# Mutating a nanobody against a Neisseria WGR domain-containing protein

The target was a WGR domain-containing protein from Neisseria, possibly just one domain of it.

Target sequence: MTTQVQETYLLRIDVNANTTTNYLTYYSCIIRNESGEKLVRTGGHREPQQAVKTALKELVQTIHLGSM

Starting nanobody, numbered sequentially rather than by an antibody scheme: QVQLVESGGGLVQAGDSLRLSCAASGRTFLLKRTAWFRQAPGKEREFVAAINLRDGSTYYADSVRGRFTISKDNAKNTVNLRMNSLKSEDTAIYYCAAGLFSSAEFIDDADWYDYWGQGTQVTVSS

Structure prediction before any mutation:
């Protein structure tokens, strides 16, 4: 029999599209913890999926799980 | 969260120097960059200087380049703005701002700073 310990983290991922005056669209992403605190922010991405991927990568690389 | 508190403002004469400090407290490990903005009465807030907290790269508005120096003090967890050769047009409320975005993109865009101090008044009399 194996004892399992589960830790659950609830995150909110906000993706925003911004259009410049020369009609270039870029995407940004903010990841927040359950209390609404911003943990990670990325921007300047050509694709919305890139914004999310980059933000998740930054979260994993720079935010210790106990600090979420 | 993160709290920022500015200090060091005051009344000085043209040509004088001042040093502003921005003390960060709370979950400061989240911060990637710190900047100073200023706002004179009746004017829009403008970018002054910024520093990337990871690699120490610095950025300056043209109006202050050569006169102002931004630096960080890791031991005190502060970011400082040394202002030399002050002019009357430097009169403003100076705000410390900190952001989570580490790229140099949007370094001078206030919308890309996530935490703000209350501001400190700098008045330069001629």
């Amino acid at each position: 029999m194996t004892t399992q310990v589960q830790e659950t983290y609830l995150l909110r991922i906000d993706v925003n599209a911004n259009t410049t005056t020369n009609y270039l669209t870029y995407y940004s992403c903010i990841i927040r913890n359950e209390s609404g605190e911003k943990l990670v922010r990325t921007g300047g991405h050509r694709e919305p999926q890139q914004a999310v991927k980059t933000a998740l990568k930054e979260l994993v690389q720079t935010i210790h799980l106990g600090s979420m | 969260q993160v709290q920022l508190v500015e200090s060091g403002g005051g009344l000085v004469q043209a040509g004088d120097s001042l040093r502003l400090s921005c003390a960060a407290s709370g979950r400061t490990f989240l911060l990637k960059r710190t900047a100073w903005f200023r706002q004179a009465p009746g004017k829009e807030r403008e970018f002054v200087a910024a520093i990337n907290l990871r690699d120490g790269s610095t950025y300056y508005a043209d109006s202050v380049r050569g006169r102002f120096t931004i630096s960080k003090d890791n031991a005190k967890n502060t970011v400082n703005l040394r202002m030399n050769s002050l002019k009357s047009e430097d009169t403003a409320i100076y705000y410390c701002a900190a952001g989570l975005f580490s790229s140099a993109e949007f370094i001078d865009d206030a919308d890309w700073y996530d935490y703000w101090g209350q501001g400190t008044q700098v008045t330069v009399s001629s």

All structures and outcomes here were computed, not measured, with each effect judged by comparing predicted interfaces.

## R27Y, E105L and D114W

For R27Y, E105L and D114W together, the model expected binding to fall sharply from that of the starting design. In CDR1, R27 had made a salt bridge with target E37 and a hydrogen bond to the backbone of target S67. In CDR3, D114 had paired with target K38 and R41, while E105 only grazed the target. The variant could not be placed reliably. Losing charge pairs at two sites was a plausible cause, though no mutation was isolated.

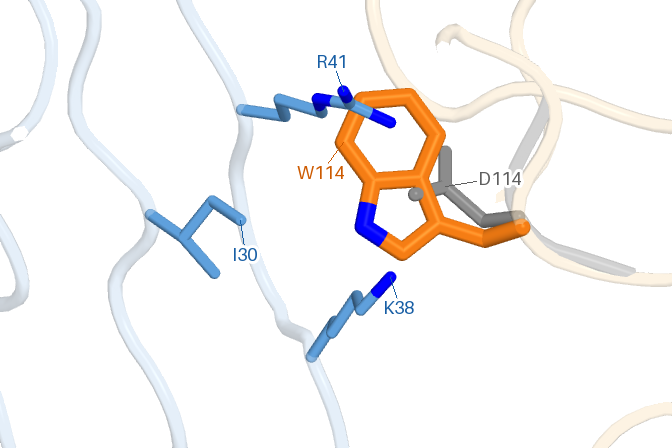
D114W laid onto the earlier design's pose near target I30, K38 and R41, with the old side chain gray, the new one orange and target residues blue. These views use one predicted model apiece and draw its polar contacts as dashes; a bond that most other predictions lack is treated as absent in the text.

## Y113G

Y113G in CDR3 gave what was likely a poorer binder than the running best, still the starting design. The tyrosine had only brushed target R41. With glycine, however, the pose shifted: binder D114 gained packing on R41, but binder W112 lost its packing on target S28, R41 and T42. Y113 may have helped hold its neighbor in place, a job that flexible glycine would do poorly.

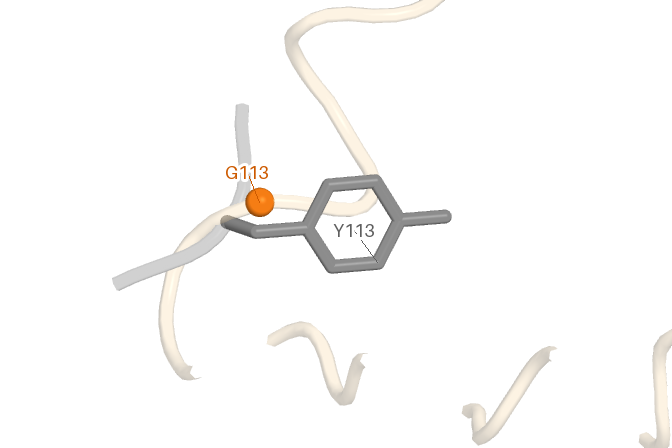
Y113G, with no target residue close enough to be drawn.

## L30K

It seemed from the prediction that L30K, placed in CDR1 of the running best, was favorable to binding. Leucine had packed on target E37 and L39. Lysine instead formed a salt bridge with E37 and a hydrogen bond to the backbone of target K38. This target loop apparently suited a long, positive hydrogen-bond donor better than a hydrophobic side chain. The variant became the running best.

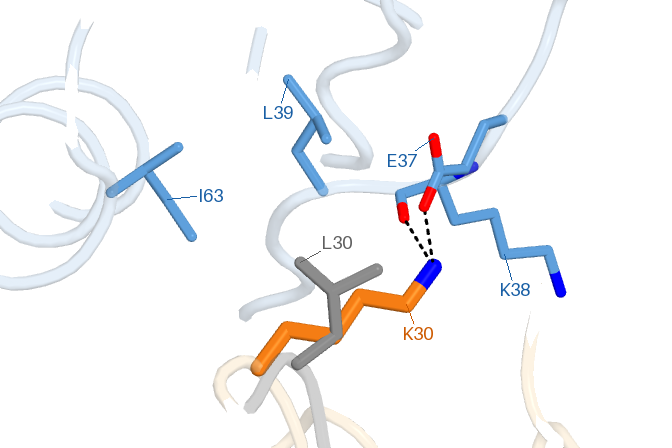
L30K beside target E37, K38, L39 and I63.

## E105N

For E105N, the model expected binding to hold. The CDR3 glutamate had lightly touched target G43 and G44, and the shorter, neutral asparagine made no lasting contact. Binder Q1, in the framework, also lost its packing on target E37. Neither contact appeared to matter much, and the running best was unchanged.

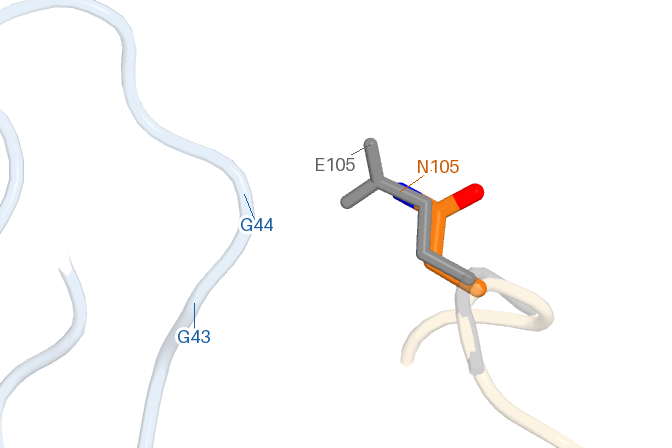
E105N near target G43 and G44.

## R54A, F101G and S102P

R54A, F101G and S102P made what was likely a much poorer binder. Position 54, in CDR2, had no steady contact before or after. In CDR3, F101 had packed on target T42 and G43, whereas glycine merely skimmed target R41. Proline at 102 took up packing on T42 and G43, but perhaps could not replace a broad aromatic ring. The three effects could not be separated, and none was kept.

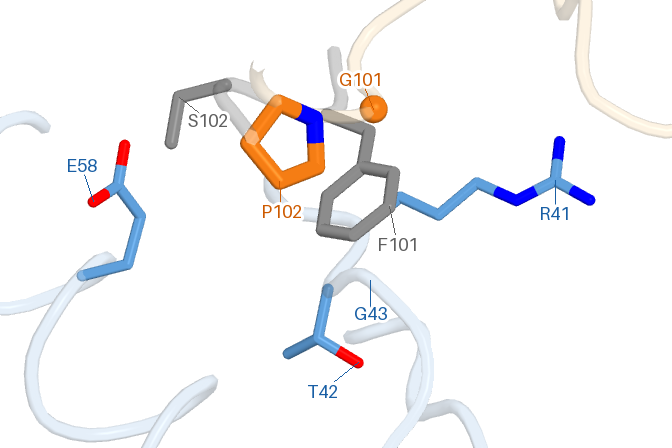
F101G and S102P with target R41, T42, G43 and E58.

## K32Y

In the model, K32Y appeared strongly unfavorable to binding. K32, in CDR1, had formed a salt bridge with E58 on a target helix, and with tyrosine no dependable pose emerged. Tyrosine is neutral and bulkier, so this single mutation suggested that the site called for a slender, positive side chain. Lysine stayed.

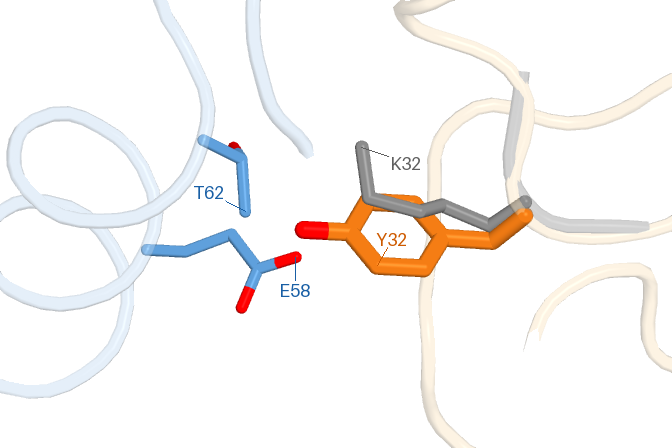
K32Y laid onto the earlier design's pose, near target E58 and T62.

## F106L, Y113L and Y115H

For F106L, Y113L and Y115H, all in CDR3, the model expected binding to drop steeply. F106 had packed on target Y26 and G44, while Y113 and Y115 had just touched target R41 and K38, respectively. The variant's position on the target was uncertain. Replacing three large rings may have cost both packing and loop support, and the variant was discarded.

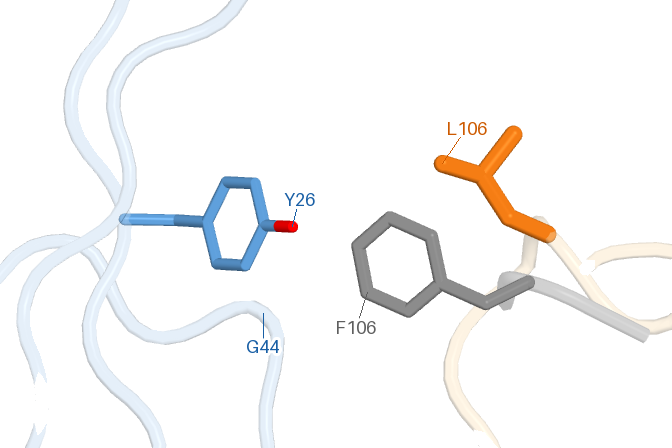
F106L laid onto the earlier design's pose, near target Y26 and G44.

## K30L, E105R and W112F

K30L, E105R and W112F yielded a binder predicted to be far poorer than the running best. Leucine at 30 traded the lysine's polar bonds for packing on target E37 and L39. W112 had covered target S28, R41, T42 and G43, but phenylalanine hardly reached R41. There were gains, including a hydrogen bond from binder R105 to the target G44 backbone and packing of binder F101 on R41. They apparently fell short of the losses, and nothing was carried forward.

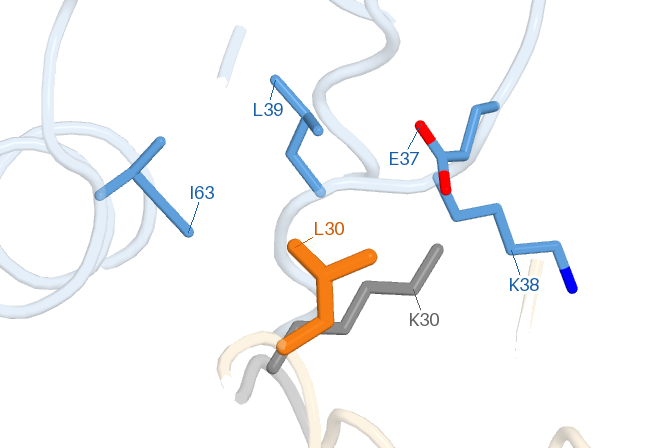
K30L beside target E37, K38, L39 and I63.

## F29D

F29D, placed in CDR1 of the running best, seemed highly unfavorable to predicted binding. The phenylalanine had packed against target I63 and S67, and the aspartate variant found no convincing pose. A small, charged side chain is a poor partner for isoleucine, so the loss probably reflected a need for nonpolar contact. F29 was retained.

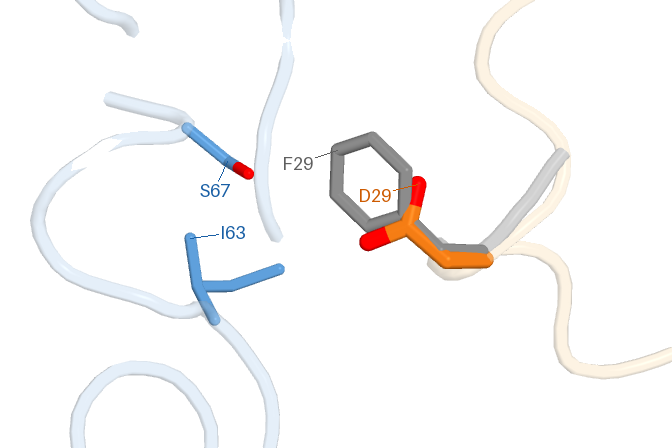
F29D laid onto the earlier design's pose, near target I63 and S67.

## F29Y, K30R and S102T

For F29Y, K30R and S102T, the model expected a large fall in binding. Each mutation was conservative, yet the complex could not be modelled with confidence. Tyrosine added a hydroxyl to the ring that had packed on target I63 and S67. Arginine enlarged the charged group that had bonded to target E37 and K38, and threonine added a branch where serine had grazed target E58. Any of these might have spoiled a close fit, and all were dropped.

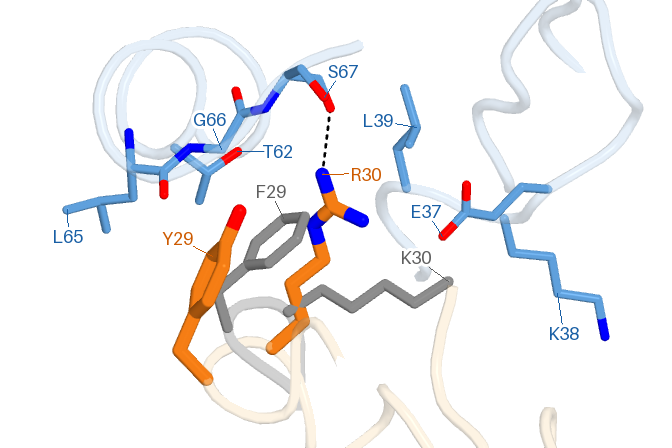
K30R and F29Y with target E37, K38, L39, T62, L65, G66 and S67.

## S102F and Y115F

S102F with Y115F likely made a much weaker binder. Both CDR3 residues had been marginal contacts, S102 with target E58 and Y115 with target K38, so lost contacts did little to explain why no reliable pose remained. A large ring at 102 may have crowded the interface, or the hydroxyls may have supported the loop. The running best stood.

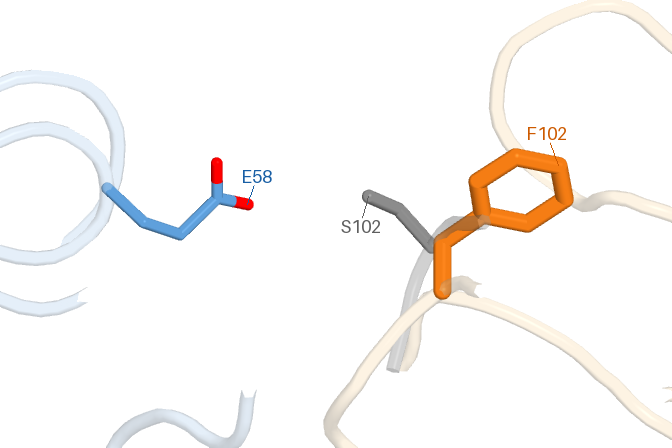
S102F laid onto the earlier design's pose, near target E58.

## A104V and E105Q

The prediction suggested that A104V and E105Q together were favorable to binding. CDR3 position 104 made no steady contact as either residue, and Q105 brushed target G43 and G44 just as glutamate had. The contacts did not explain the gain. Removing a negative charge was not an obvious answer either, since E105N had done that to little effect. The pair joined L30K in the new running best.

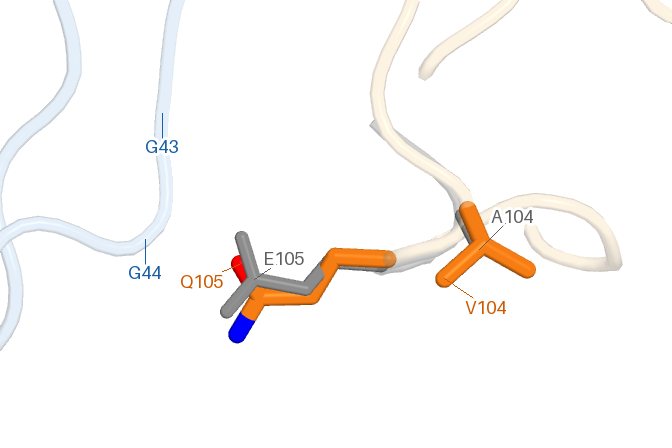
E105Q and A104V near target G43 and G44.

## F101L, D111N and D114F

For F101L, D111N and D114F, the model expected binding to fall a long way. In CDR3, F101 had packed on target T42 and G43, D111 had made a backbone hydrogen bond to target R41, and D114 had formed salt bridges with target K38 and R41. No trustworthy pose was found. The variant removed a ring and two negative charges facing a partly basic surface, which may together have explained the loss. It was not kept.

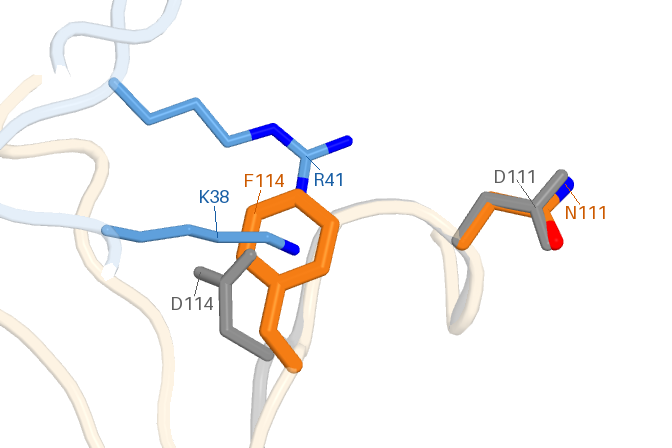
D114F and D111N laid onto the earlier design's pose, near target K38 and R41.

## S103D, I107V and A110P

S103D, I107V and A110P produced what was likely a better binder than the running best. None of these CDR3 positions made steady target contact, before or after. Elsewhere, binder L100 and F101 gained packing on target R41, and binder K32 on target E58. The mutations may have settled the loop into a better-fitting shape, perhaps helped by proline's rigidity, but none could be credited alone. All three were carried forward.

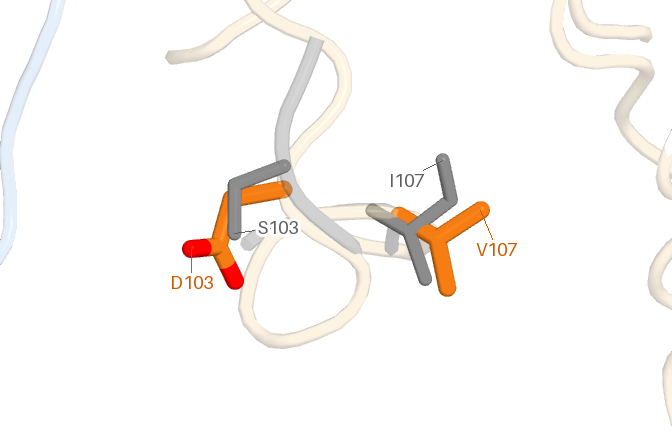
S103D and I107V, with no target residue close enough to be drawn.

## R27T, L100F and F106R

R27T, L100F and F106R, placed in the running best, appeared very unfavorable to modelled binding. R27 had bonded to target E37 and S67, L100 had packed on target K38 and R41, and F106 had rested on target G43 and G44. The variant had no well-defined pose. Threonine could not supply the salt bridge, phenylalanine may have been too bulky, and arginine replaced a nonpolar ring with a charge. The causes remained entangled, and the set was dropped.

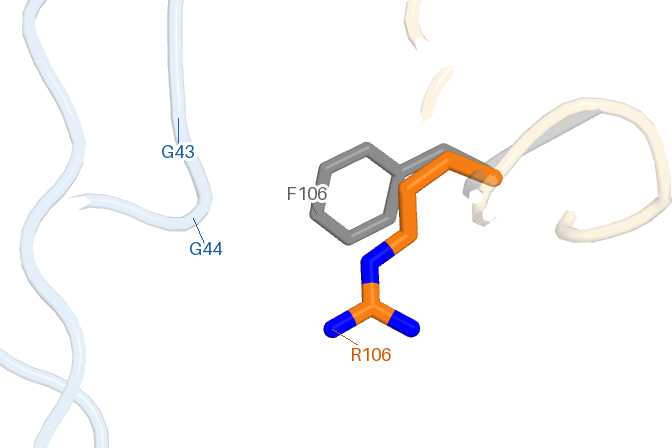
F106R laid onto the earlier design's pose, near target G43 and G44.

## F106L

For F106L alone, the model expected binding to fall. The CDR3 phenylalanine had packed on target G43 and G44, whereas leucine kept no consistent contact. Glycines leave a strand's backbone exposed, and a flat ring can probably lie against it better than a shorter, branched side chain. F106 stayed.

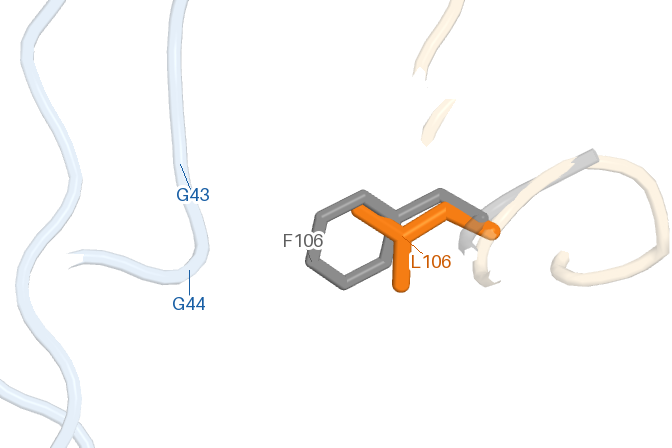
F106L near target G43 and G44.

## F101W and D114W

F101W with D114W was likely a far poorer binder than the running best. F101 had packed along target R41, T42 and G43, and D114 had paired with target K38 and R41. With two tryptophans, the model could not settle on a pose. Extra bulk or the missing charge could have been responsible. Every variant that replaced D114 had fared badly, though always with other mutations present. Neither tryptophan was kept.

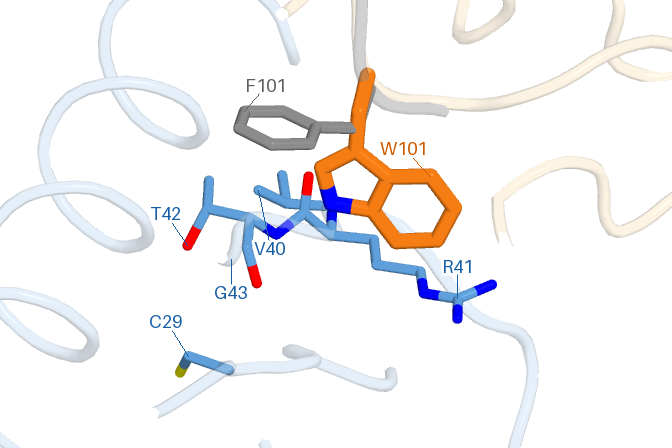
F101W laid onto the earlier design's pose, with target C29, V40, R41, T42 and G43.

## K30L and W112F

It seemed that K30L and W112F together were strongly unfavorable to predicted binding. Leucine again replaced the polar bonds to target E37 and K38 with packing on E37 and L39. F112 packed on target Y26 and R41 but lost tryptophan's contacts with S28, T42 and G43, while binder F106 gained packing on Y26. Reversing L30K presumably explained part of the loss, and the smaller ring may have added to it. The running best was unchanged.

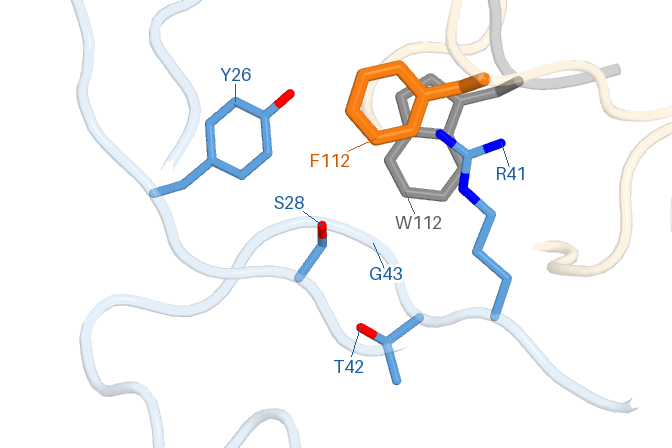
W112F with target Y26, S28, R41, T42 and G43.

## The final design

The best design overall carried L30K, S103D, A104V, E105Q, I107V and A110P. It was predicted to bind far better than the start, with a confidently modelled interface. That interface also included a salt bridge from the unmutated binder R54 to target E58.

Final sequence: QVQLVESGGGLVQAGDSLRLSCAASGRTFKLKRTAWFRQAPGKEREFVAAINLRDGSTYYADSVRGRFTISKDNAKNTVNLRMNSLKSEDTAIYYCAAGLFSDVQFVDDPDWYDYWGQGTQVTVSS

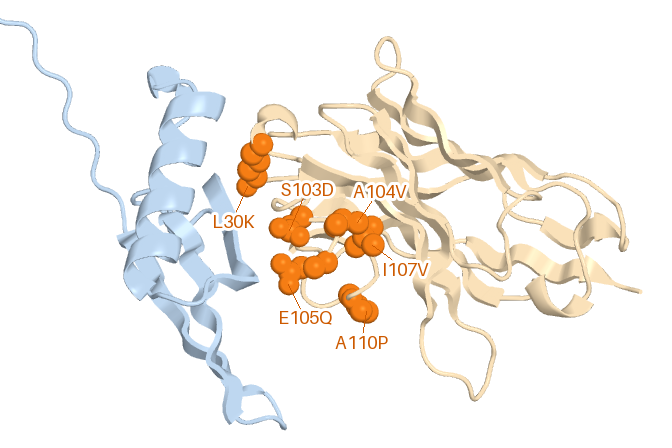
The whole final complex, with the target pale blue, the binder pale orange and the side chains that differ from the start as orange spheres.

## What this target wants from a binder

In CDR1, the predictions favored positive side chains facing the target's glutamates: R27 and K30 at E37, and K32 at E58. Between them, they favored a nonpolar ring, F29, on target I63 and S67. Single mutations supported the choices at 29, 30 and 32, while the case for R27 rested on combined mutations.

In CDR3, the predictions favored aromatic rings at F101, F106 and W112, covering the target strand from R41 to G44. Binder L100 packed on target K38 and R41, D114 balanced their charges, and D111 bonded to R41 through the backbone. Of these positions, only 106 was tested alone. The computed gains in CDR3 came from sets of mutations at positions with little or no target contact, possibly by shaping the loop.

The predictions argued against removing the charge pairs, shrinking the contacting rings or putting glycine at 113. Variants that swapped a charged contact for an aromatic residue were all predicted to bind far worse, so the model favored matching charge at the target's charged sites and keeping flat rings on its exposed strand.